# Reshaping a minibinder against methylmalonyl-CoA epimerase

The target was a bacterial methylmalonyl-CoA epimerase.

Target sequence: MKKIEHIGIAVKDLEVSNDLFAALFGKPHYKIEAVESEGVRTSFFENGPNKIELLEPTSADSPIAKFLEKKGEGIHHIAFAVDDIEAELKRLEGEGFTILNKIPKKGADNKLVAFLHPKSTNGVLIELCQEIKP

Starting binder: SKEDADDLILLVFAVILATTPEARKKTIKELRKGKKRYKRRGANPLYLEIADRLIELAREGKGGEINKRAVAIMAPAFDDDDLPTLLKMLN

Predicted complex (target, then binder):
């Protein structure tokens, strides 16, 4: 397991939090993306090697809206970069972590993605991502 | 219960990953075991409805149509209040 690839933070109001994190980093977000099927609108911040994703619900029925209702604003998930996601999943399963998808699936940005169930990681959704190289 | 909610999320992912007839049969068996458990514990009726829908998707080989990232996103705070939302994702 290598560096943190990004941290996802659940927020109630993306416009307010965009201003807050722009002040924190001294520069604005570089992209906003809405994925209606996931019920999420995301602002992307990059500060050196660090990526932050602010996650706003697109509706009251969004999974992020449900998270906010129960847990408030805060860290929703942490994504780690890995060189060999299949080997890492096998190792983590052997250590007793609960894997949601034991077979990695292609995700956004030409990456293989897998998730660990939050019950085995102190309530935090852990994502593993491997770049698919040409 | 929290245990049933956690188990249901795992069963959703089992359906997503069931790409062979053998995997689908195994997953349907686990779903049936889950249904018996939910019934015995008097769980929210939507657990049974979701399990039935998952069995249908597994039988039809349509687990790949489930939005796995949307399900993963709901997992950190998933409880009975989210059952209607999960059912909508499966339909």
């Amino acid at each position: 397991m290598k560096k943190i690839e990004h941290i996802g933070i659940a927020v109630k109001d993306l416009e307010v939090s965009n201003d807050l994190f722009a002040a924190l980093f001294g520069k604005p977000h570089y992209k906003i993306e809405a994925v209606e099927s996931e019920g999420v609108r995301t602002s992307f911040f990059e500060n050196g090697p660090n990526k932050i994703e602010l996650l706003e619900p697109t509706s009251a029925d969004s999974p992020i809206a449900k998270f906010l209702e129960k847990k408030g604003e805060g860290i929703h998930h942490i994504a780690f970069a890995v060189d060999d996601i299949e080997a890492e999943l096998k190792r983590l399963e052997g250590e007793g972590f609960t894997i949601l998808n034991k077979i990695p699936k292609k995700g956004a940005d030409n990456k293989l993605v897998a998730f660990l169930h939050p019950k085995s990681t102190n309530g935090v959704l852990i994502e593993l991502c491997q770049e698919i190289k040409p | 219960s929290k245990e049933d909610a956690d188990d249901l999320i795992l069963l959703v992912f089992a359906v997503i990953l069931a790409t062979t007839p053998e995997a689908r049969k195994k997953t349907i068996k686990e779903l049936r075991k889950g249904k018996k458990r939910y019934k015995r514990r008097g769980a929210n009726p939507l657990y049974l409805e979701i399990a039935d829908r998952l069995i249908e998707l597994a039988r039809e080989g349509k687990g790949g149509e489930i939005n796995k990232r949307a399900v993963a996103i709901m997992a950190p705070a998933f409880d009975d209040d989210d059952l209607p939302t999960l059912l909508k994702m499966l339909n």

None of these binders was made or assayed, so every structure and outcome is a computed prediction.

## Helices 1 and 4 and the adjoining loop

Round 1 made the swap L17D in binder helix 1, where leucine had rested against target Asn101, Ile103 and Lys105. It was predicted to strengthen binding, and the variant became the baseline, the design to build on and compare against. Aspartate kept the Asn101 and Ile103 contacts and hydrogen-bonded to the target's Lys102 backbone, while binder Ile16 gained a backbone hydrogen bond to Lys105. A small acidic side chain probably suited this lysine-rich stretch.

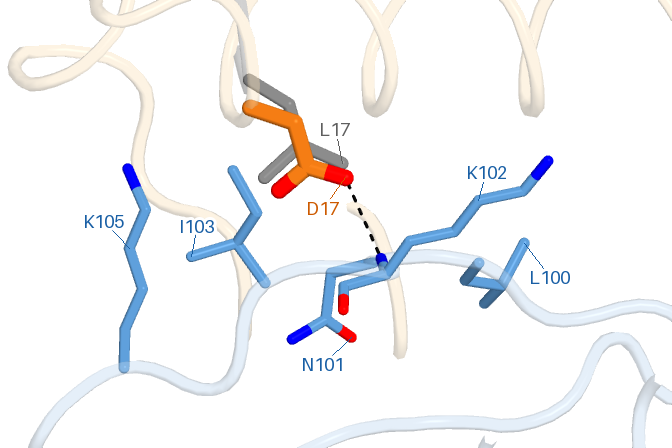
L17D, with the old side chain gray, the new one orange, and target Leu100, Asn101, Lys102, Ile103 and Lys105 blue. Each close-up shows one of several predicted models, with close polar atoms joined by dashes; a bond that most other predictions lack is treated as absent in the text.

Round 2 combined D17V, at that aspartate, with R69S in helix 4, where arginine had formed salt bridges with target Glu38 and Glu127. The pair scored below the baseline and was dropped. Valine could not hydrogen-bond to the Lys102 backbone, and serine replaced the bridges with a hydrogen bond to Glu38. Either loss could have been responsible.

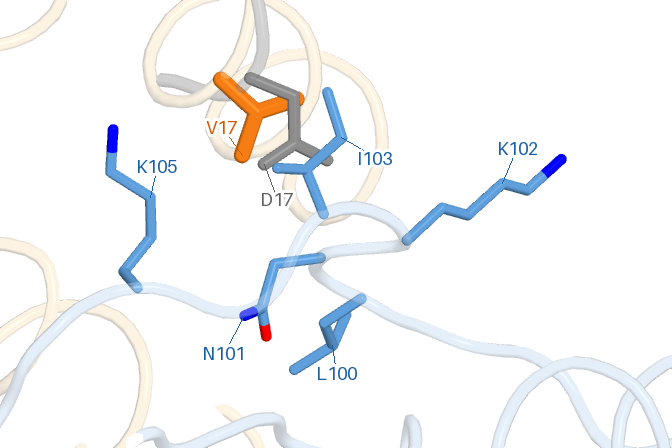
D17V beside target Asn101, Lys102, Ile103 and Lys105.

In round 3, K68A shortened a helix 4 lysine that had lain against target Lys105. The swap was predicted to be very harmful. No reliable bound arrangement emerged, so new contacts could not be read, though the position may need a large side chain.

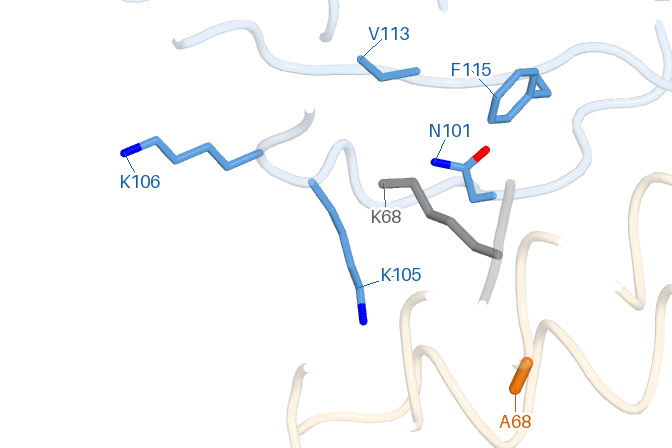
K68A, overlaid on the earlier design's pose, near target Lys105, Val113 and Phe115.

Round 4 tried R69M, replacing the arginine that bridged to target Glu38 and Glu127. It scored level with the baseline and, as with any tie, was not carried forward. Methionine lay against target Glu38, Val113 and Phe115, so nonpolar contact may have compensated for the lost charge pairing.

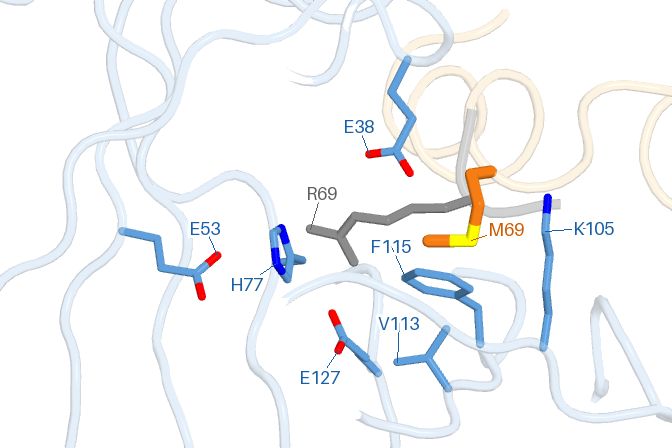
R69M among target Glu38, Val113, Phe115 and Glu127.

Round 5 placed P76I in the loop after helix 4, where proline had nestled among target Phe67, His76, Pro118 and Leu125. The variant scored far below the baseline. Isoleucine touched the same residues, but binder Asp6 and Leu10 lost contact with target His117. Proline's rigid ring may have set a loop shape that positioned the rest of the binder.

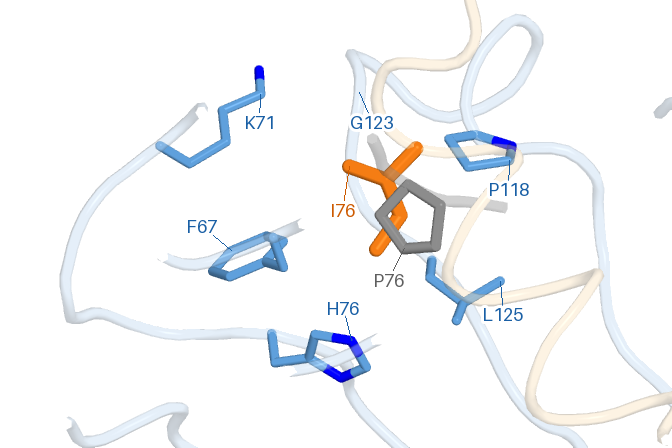
P76I among target Phe67, His76, Pro118 and Leu125.

Round 6 made F13M in helix 1, whose phenylalanine had covered target Leu100 and Asn101. This was predicted to be harmless, with no gain. Methionine kept only Leu100, while binder Lys68 reached Asn101 and hydrogen-bonded to the target's Val113 backbone, perhaps offsetting the loss.

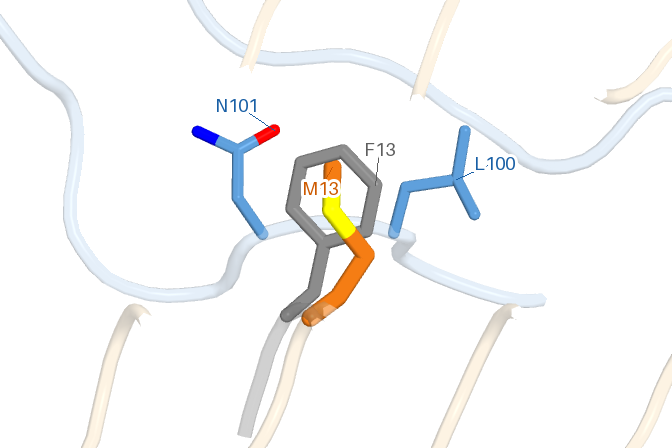
F13M beside target Leu100 and Asn101.

## Helix 4 and its flanks

In round 7, D82Y replaced a helix 5 aspartate that had paired with target Lys70. Predicted binding was essentially unchanged. Tyrosine leaned on target Pro63, Lys66 and Lys70 and hydrogen-bonded to the backbone at Pro63 and Phe67, apparently an even trade for the salt bridge.

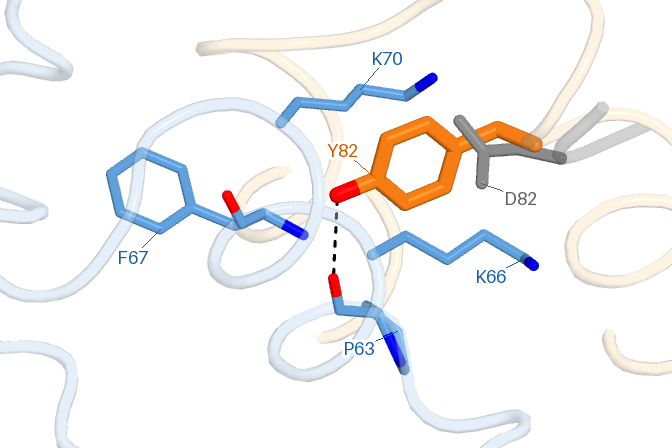
D82Y near target Pro63, Lys66, Phe67 and Lys70.

Round 8 brought I73Y to helix 4, where isoleucine had touched target Glu38, Pro63, Ile64 and His76, with a backbone hydrogen bond to His76. The swap was predicted to be helpful and joined L17D in the baseline. Tyrosine kept that bond, left Glu38 and reached target Val40 and His77. The benefit may have come less from these contacts than from removing isoleucine, whose branch near the backbone can crowd a tight site.

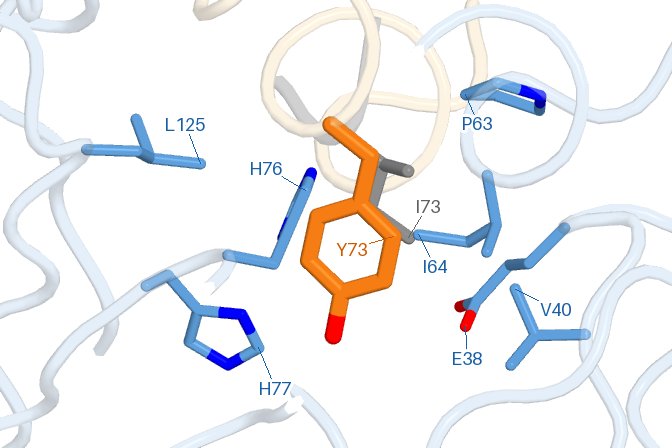
I73Y among target Val40, Pro63, Ile64, His76 and His77.

Round 9 tested R69N on an arginine that now touched target Glu38 and Phe115 and bridged to Glu127. The variant scored about even with the baseline. Asparagine retained Glu38 and Phe115 and hydrogen-bonded to the former, again suggesting that positive charge was dispensable here.

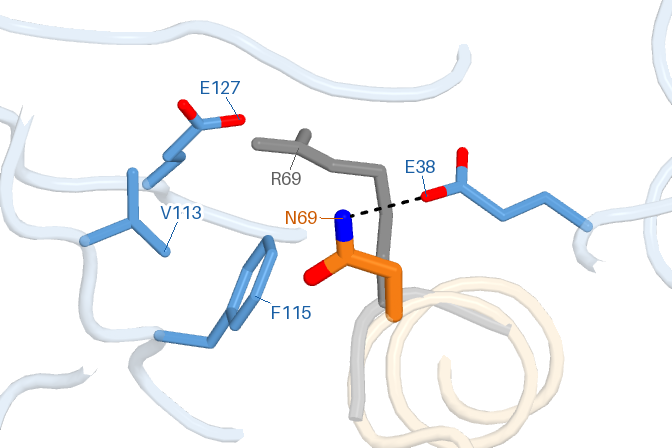
R69N near target Glu38, Phe115 and Glu127.

Round 10 made A14K at a helix 1 alanine with no lasting target contact. It was predicted to be neutral. Lysine found no partner either, which probably explained the tie.

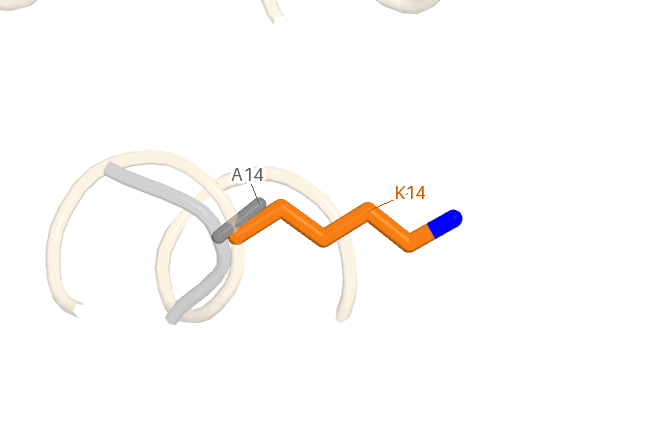
A14K, with no target residue near enough to draw.

Round 11 paired D79A, in the loop before helix 5, with K88N within that helix. The old residues had formed salt bridges with target Lys70 and Asp61, respectively. Together the swaps were predicted to be harmless. Both bridges vanished, but binder Asp81 paired with Lys70, possibly standing in for Asp79.

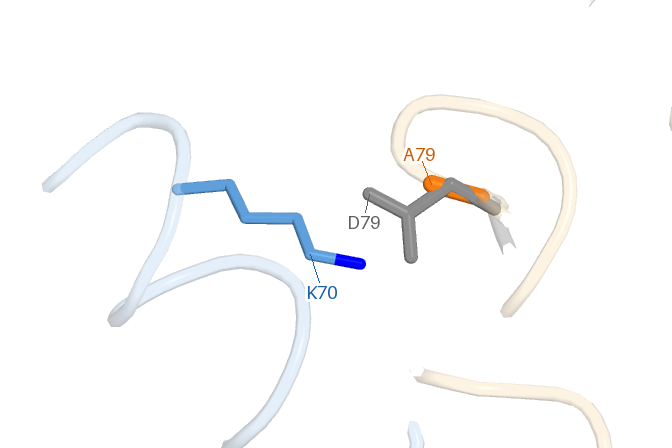
D79A beside target Lys70.

Round 12 joined D17Y with M74V in helix 4. The aspartate had held the target's Asn101 to Ile103 loop, and the methionine had touched target Pro63. The pair was predicted to weaken binding greatly. Tyrosine met target Asn101 and Lys105 without bonding to the Lys102 backbone, and valine still touched Pro63. The missing hydrogen bond was a plausible cause, but neither swap was isolated.

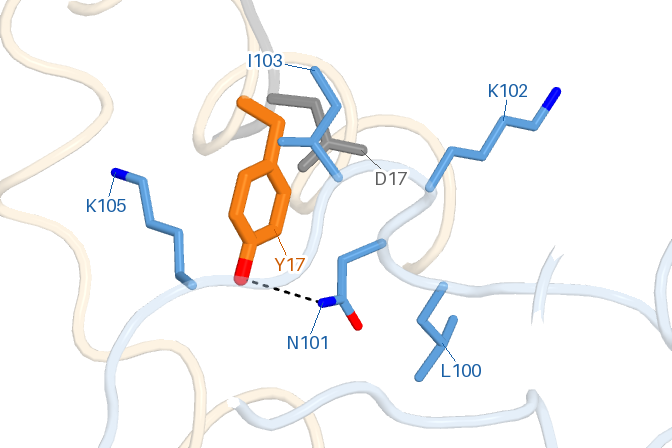
D17Y beside target Asn101, Lys102, Ile103 and Lys105.

In round 13, Y73R replaced the tyrosine lying among target Val40, Pro63, Ile64, His76 and His77. The result scored on a par with the baseline. Arginine kept Pro63 and His76, including the backbone hydrogen bond, and bridged to target Glu38. An aromatic ring seemed unnecessary.

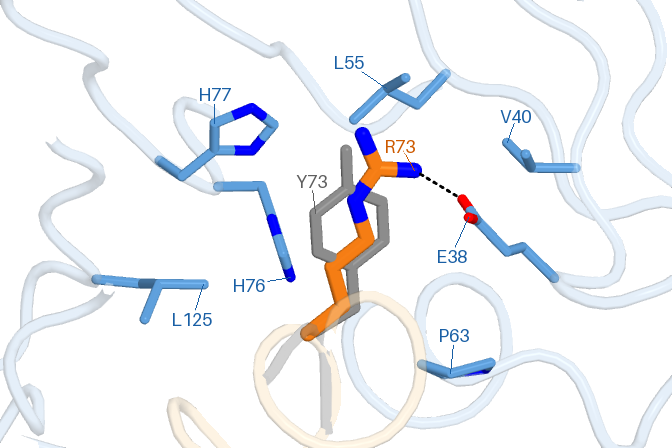
Y73R among target Glu38, Pro63 and His76.

## Helices 4 and 5

Round 14 made T85A in helix 5, where threonine had rested on target Asp61. The prediction hardly moved. Alanine only grazed Asp61, suggesting that the original contact had contributed little.

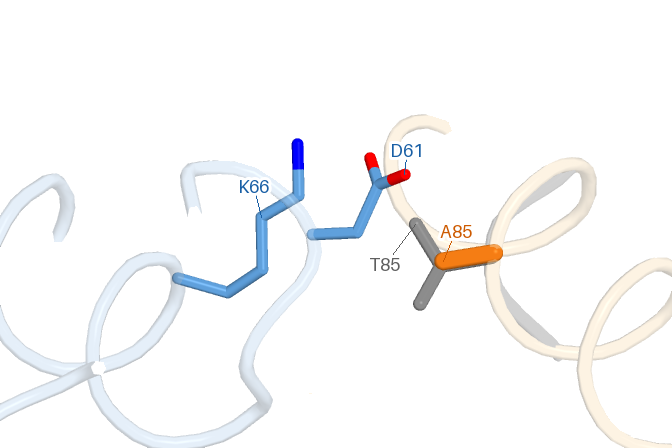
T85A near target Asp61 and Lys66.

Round 15 combined M74V and K88Q, replacing the methionine on target Pro63 and the lysine paired with target Asp61. This variant scored below the baseline. Valine kept Pro63, glutamine lost the salt bridge, and binder Asn67 lost its hydrogen bond to the target's Ser37 backbone, as in round 12. Because the bridge had been expendable in round 11, suspicion fell on valine, a poor helix former, though without proof.

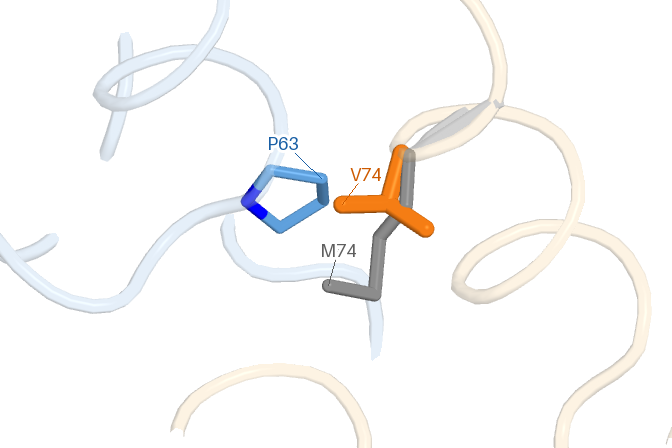
M74V beside target Pro63.

Round 16 applied Y73S to the tyrosine spanning target Val40, Pro63, Ile64, His76 and His77. The swap was predicted to be harmless. Serine retained only Pro63 and the backbone hydrogen bond to His76, supporting the idea that bulk mattered little at this position.

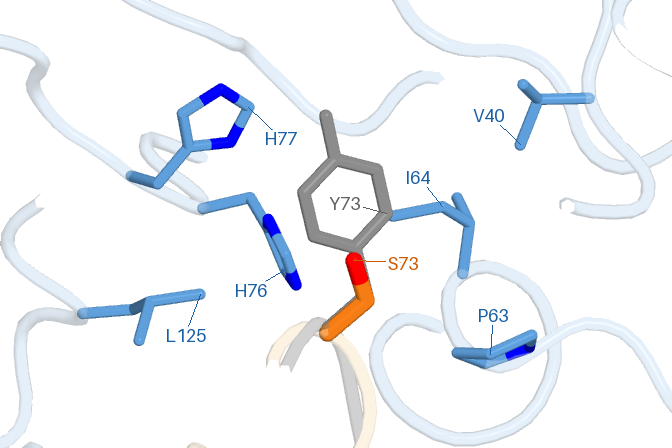
Y73S near target Val40, Pro63, His76 and His77.

Round 17 coupled V71I, at a helix 4 valine without a stable target partner, with T85D, at the threonine on target Asp61. The pair scored level with the baseline. Isoleucine also lacked a partner, while aspartate bridged to target Lys66 but sat near the negative Asp61. Attraction and repulsion may have cancelled.

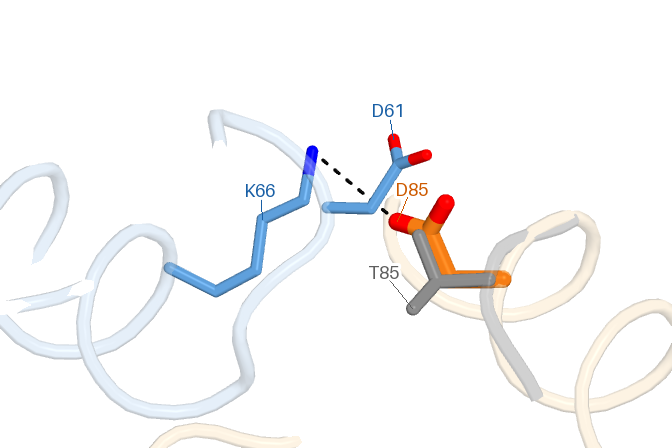
T85D near target Asp61 and Lys66.

In round 18, T85V replaced the same threonine on target Asp61. It scored far below the baseline. Valine only brushed target Asp61 and Lys66, and farther away binder Ile16 lost its hydrogen bond to target Lys105, binder Arg69 its bridge to Glu127, and binder Tyr73 its contact with Val40. Since alanine had been tolerated, the local contacts did not explain so large an effect.

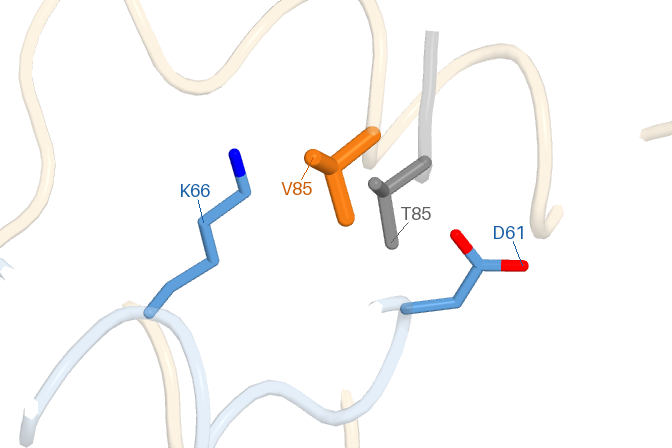
T85V near target Asp61 and Lys66.

Round 19 combined K68F and T85E. The lysine by then only skimmed target Asn101, Lys105, Val113 and Phe115, and the threonine still rested on target Asp61. The pair was predicted to strengthen binding and was kept. Phenylalanine settled against Lys105 and Phe115, glutamate bridged to target Lys66 despite the nearby Asp61, and binder Asp17 added a hydrogen bond to the target's Ile103 backbone. Aromatic packing, glutamate's longer reach or both could have helped.

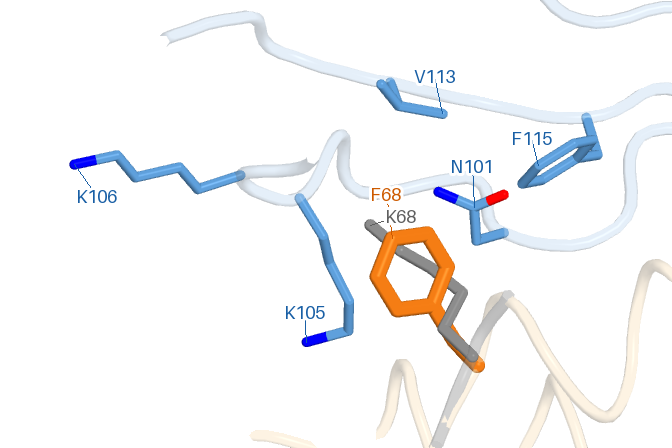
K68F among target Asn101, Lys105, Val113 and Phe115.

## The whole interface

The best design came from round 19. It carried L17D, K68F, I73Y and T85E, scored far above the start and had a confidently predicted interface.

Final binder: SKEDADDLILLVFAVIDATTPEARKKTIKELRKGKKRYKRRGANPLYLEIADRLIELAREGKGGEINFRAVAYMAPAFDDDDLPELLKMLN

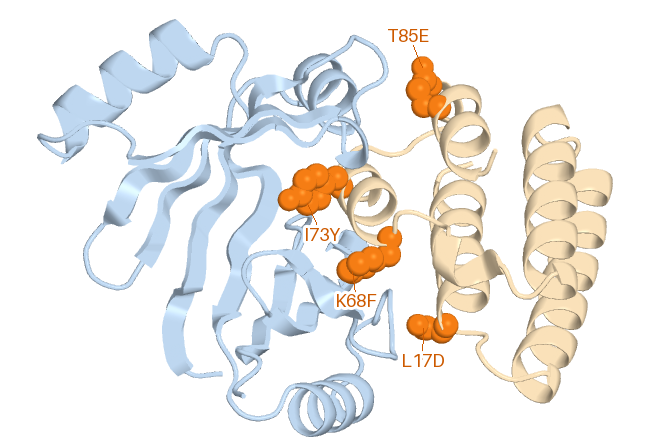
The final complex, with the target pale blue, the binder pale orange and the changed side chains as orange spheres.

The predictions favored aspartate at binder position 17, hydrogen-bonding to the backbone of the target's Lys102 loop, and proline at binder position 76, against target Phe67, His76, Pro118 and Leu125. They also favored a large side chain at binder position 68, beside target Lys105. Phenylalanine there and glutamate at 85, facing target Lys66, earned credit only as a pair. At binder position 73, tyrosine beat isoleucine, but arginine and serine matched tyrosine, and all kept the backbone hydrogen bond to target His76.

Individual salt bridges from binder positions 69, 79, 82 and 88 appeared replaceable. The predictions argued against alanine at 68, isoleucine at 76 and valine at 85. Less certainly, because these were tried only in pairs, they also disfavored valine or tyrosine at 17 and valine in place of the binder's Met74.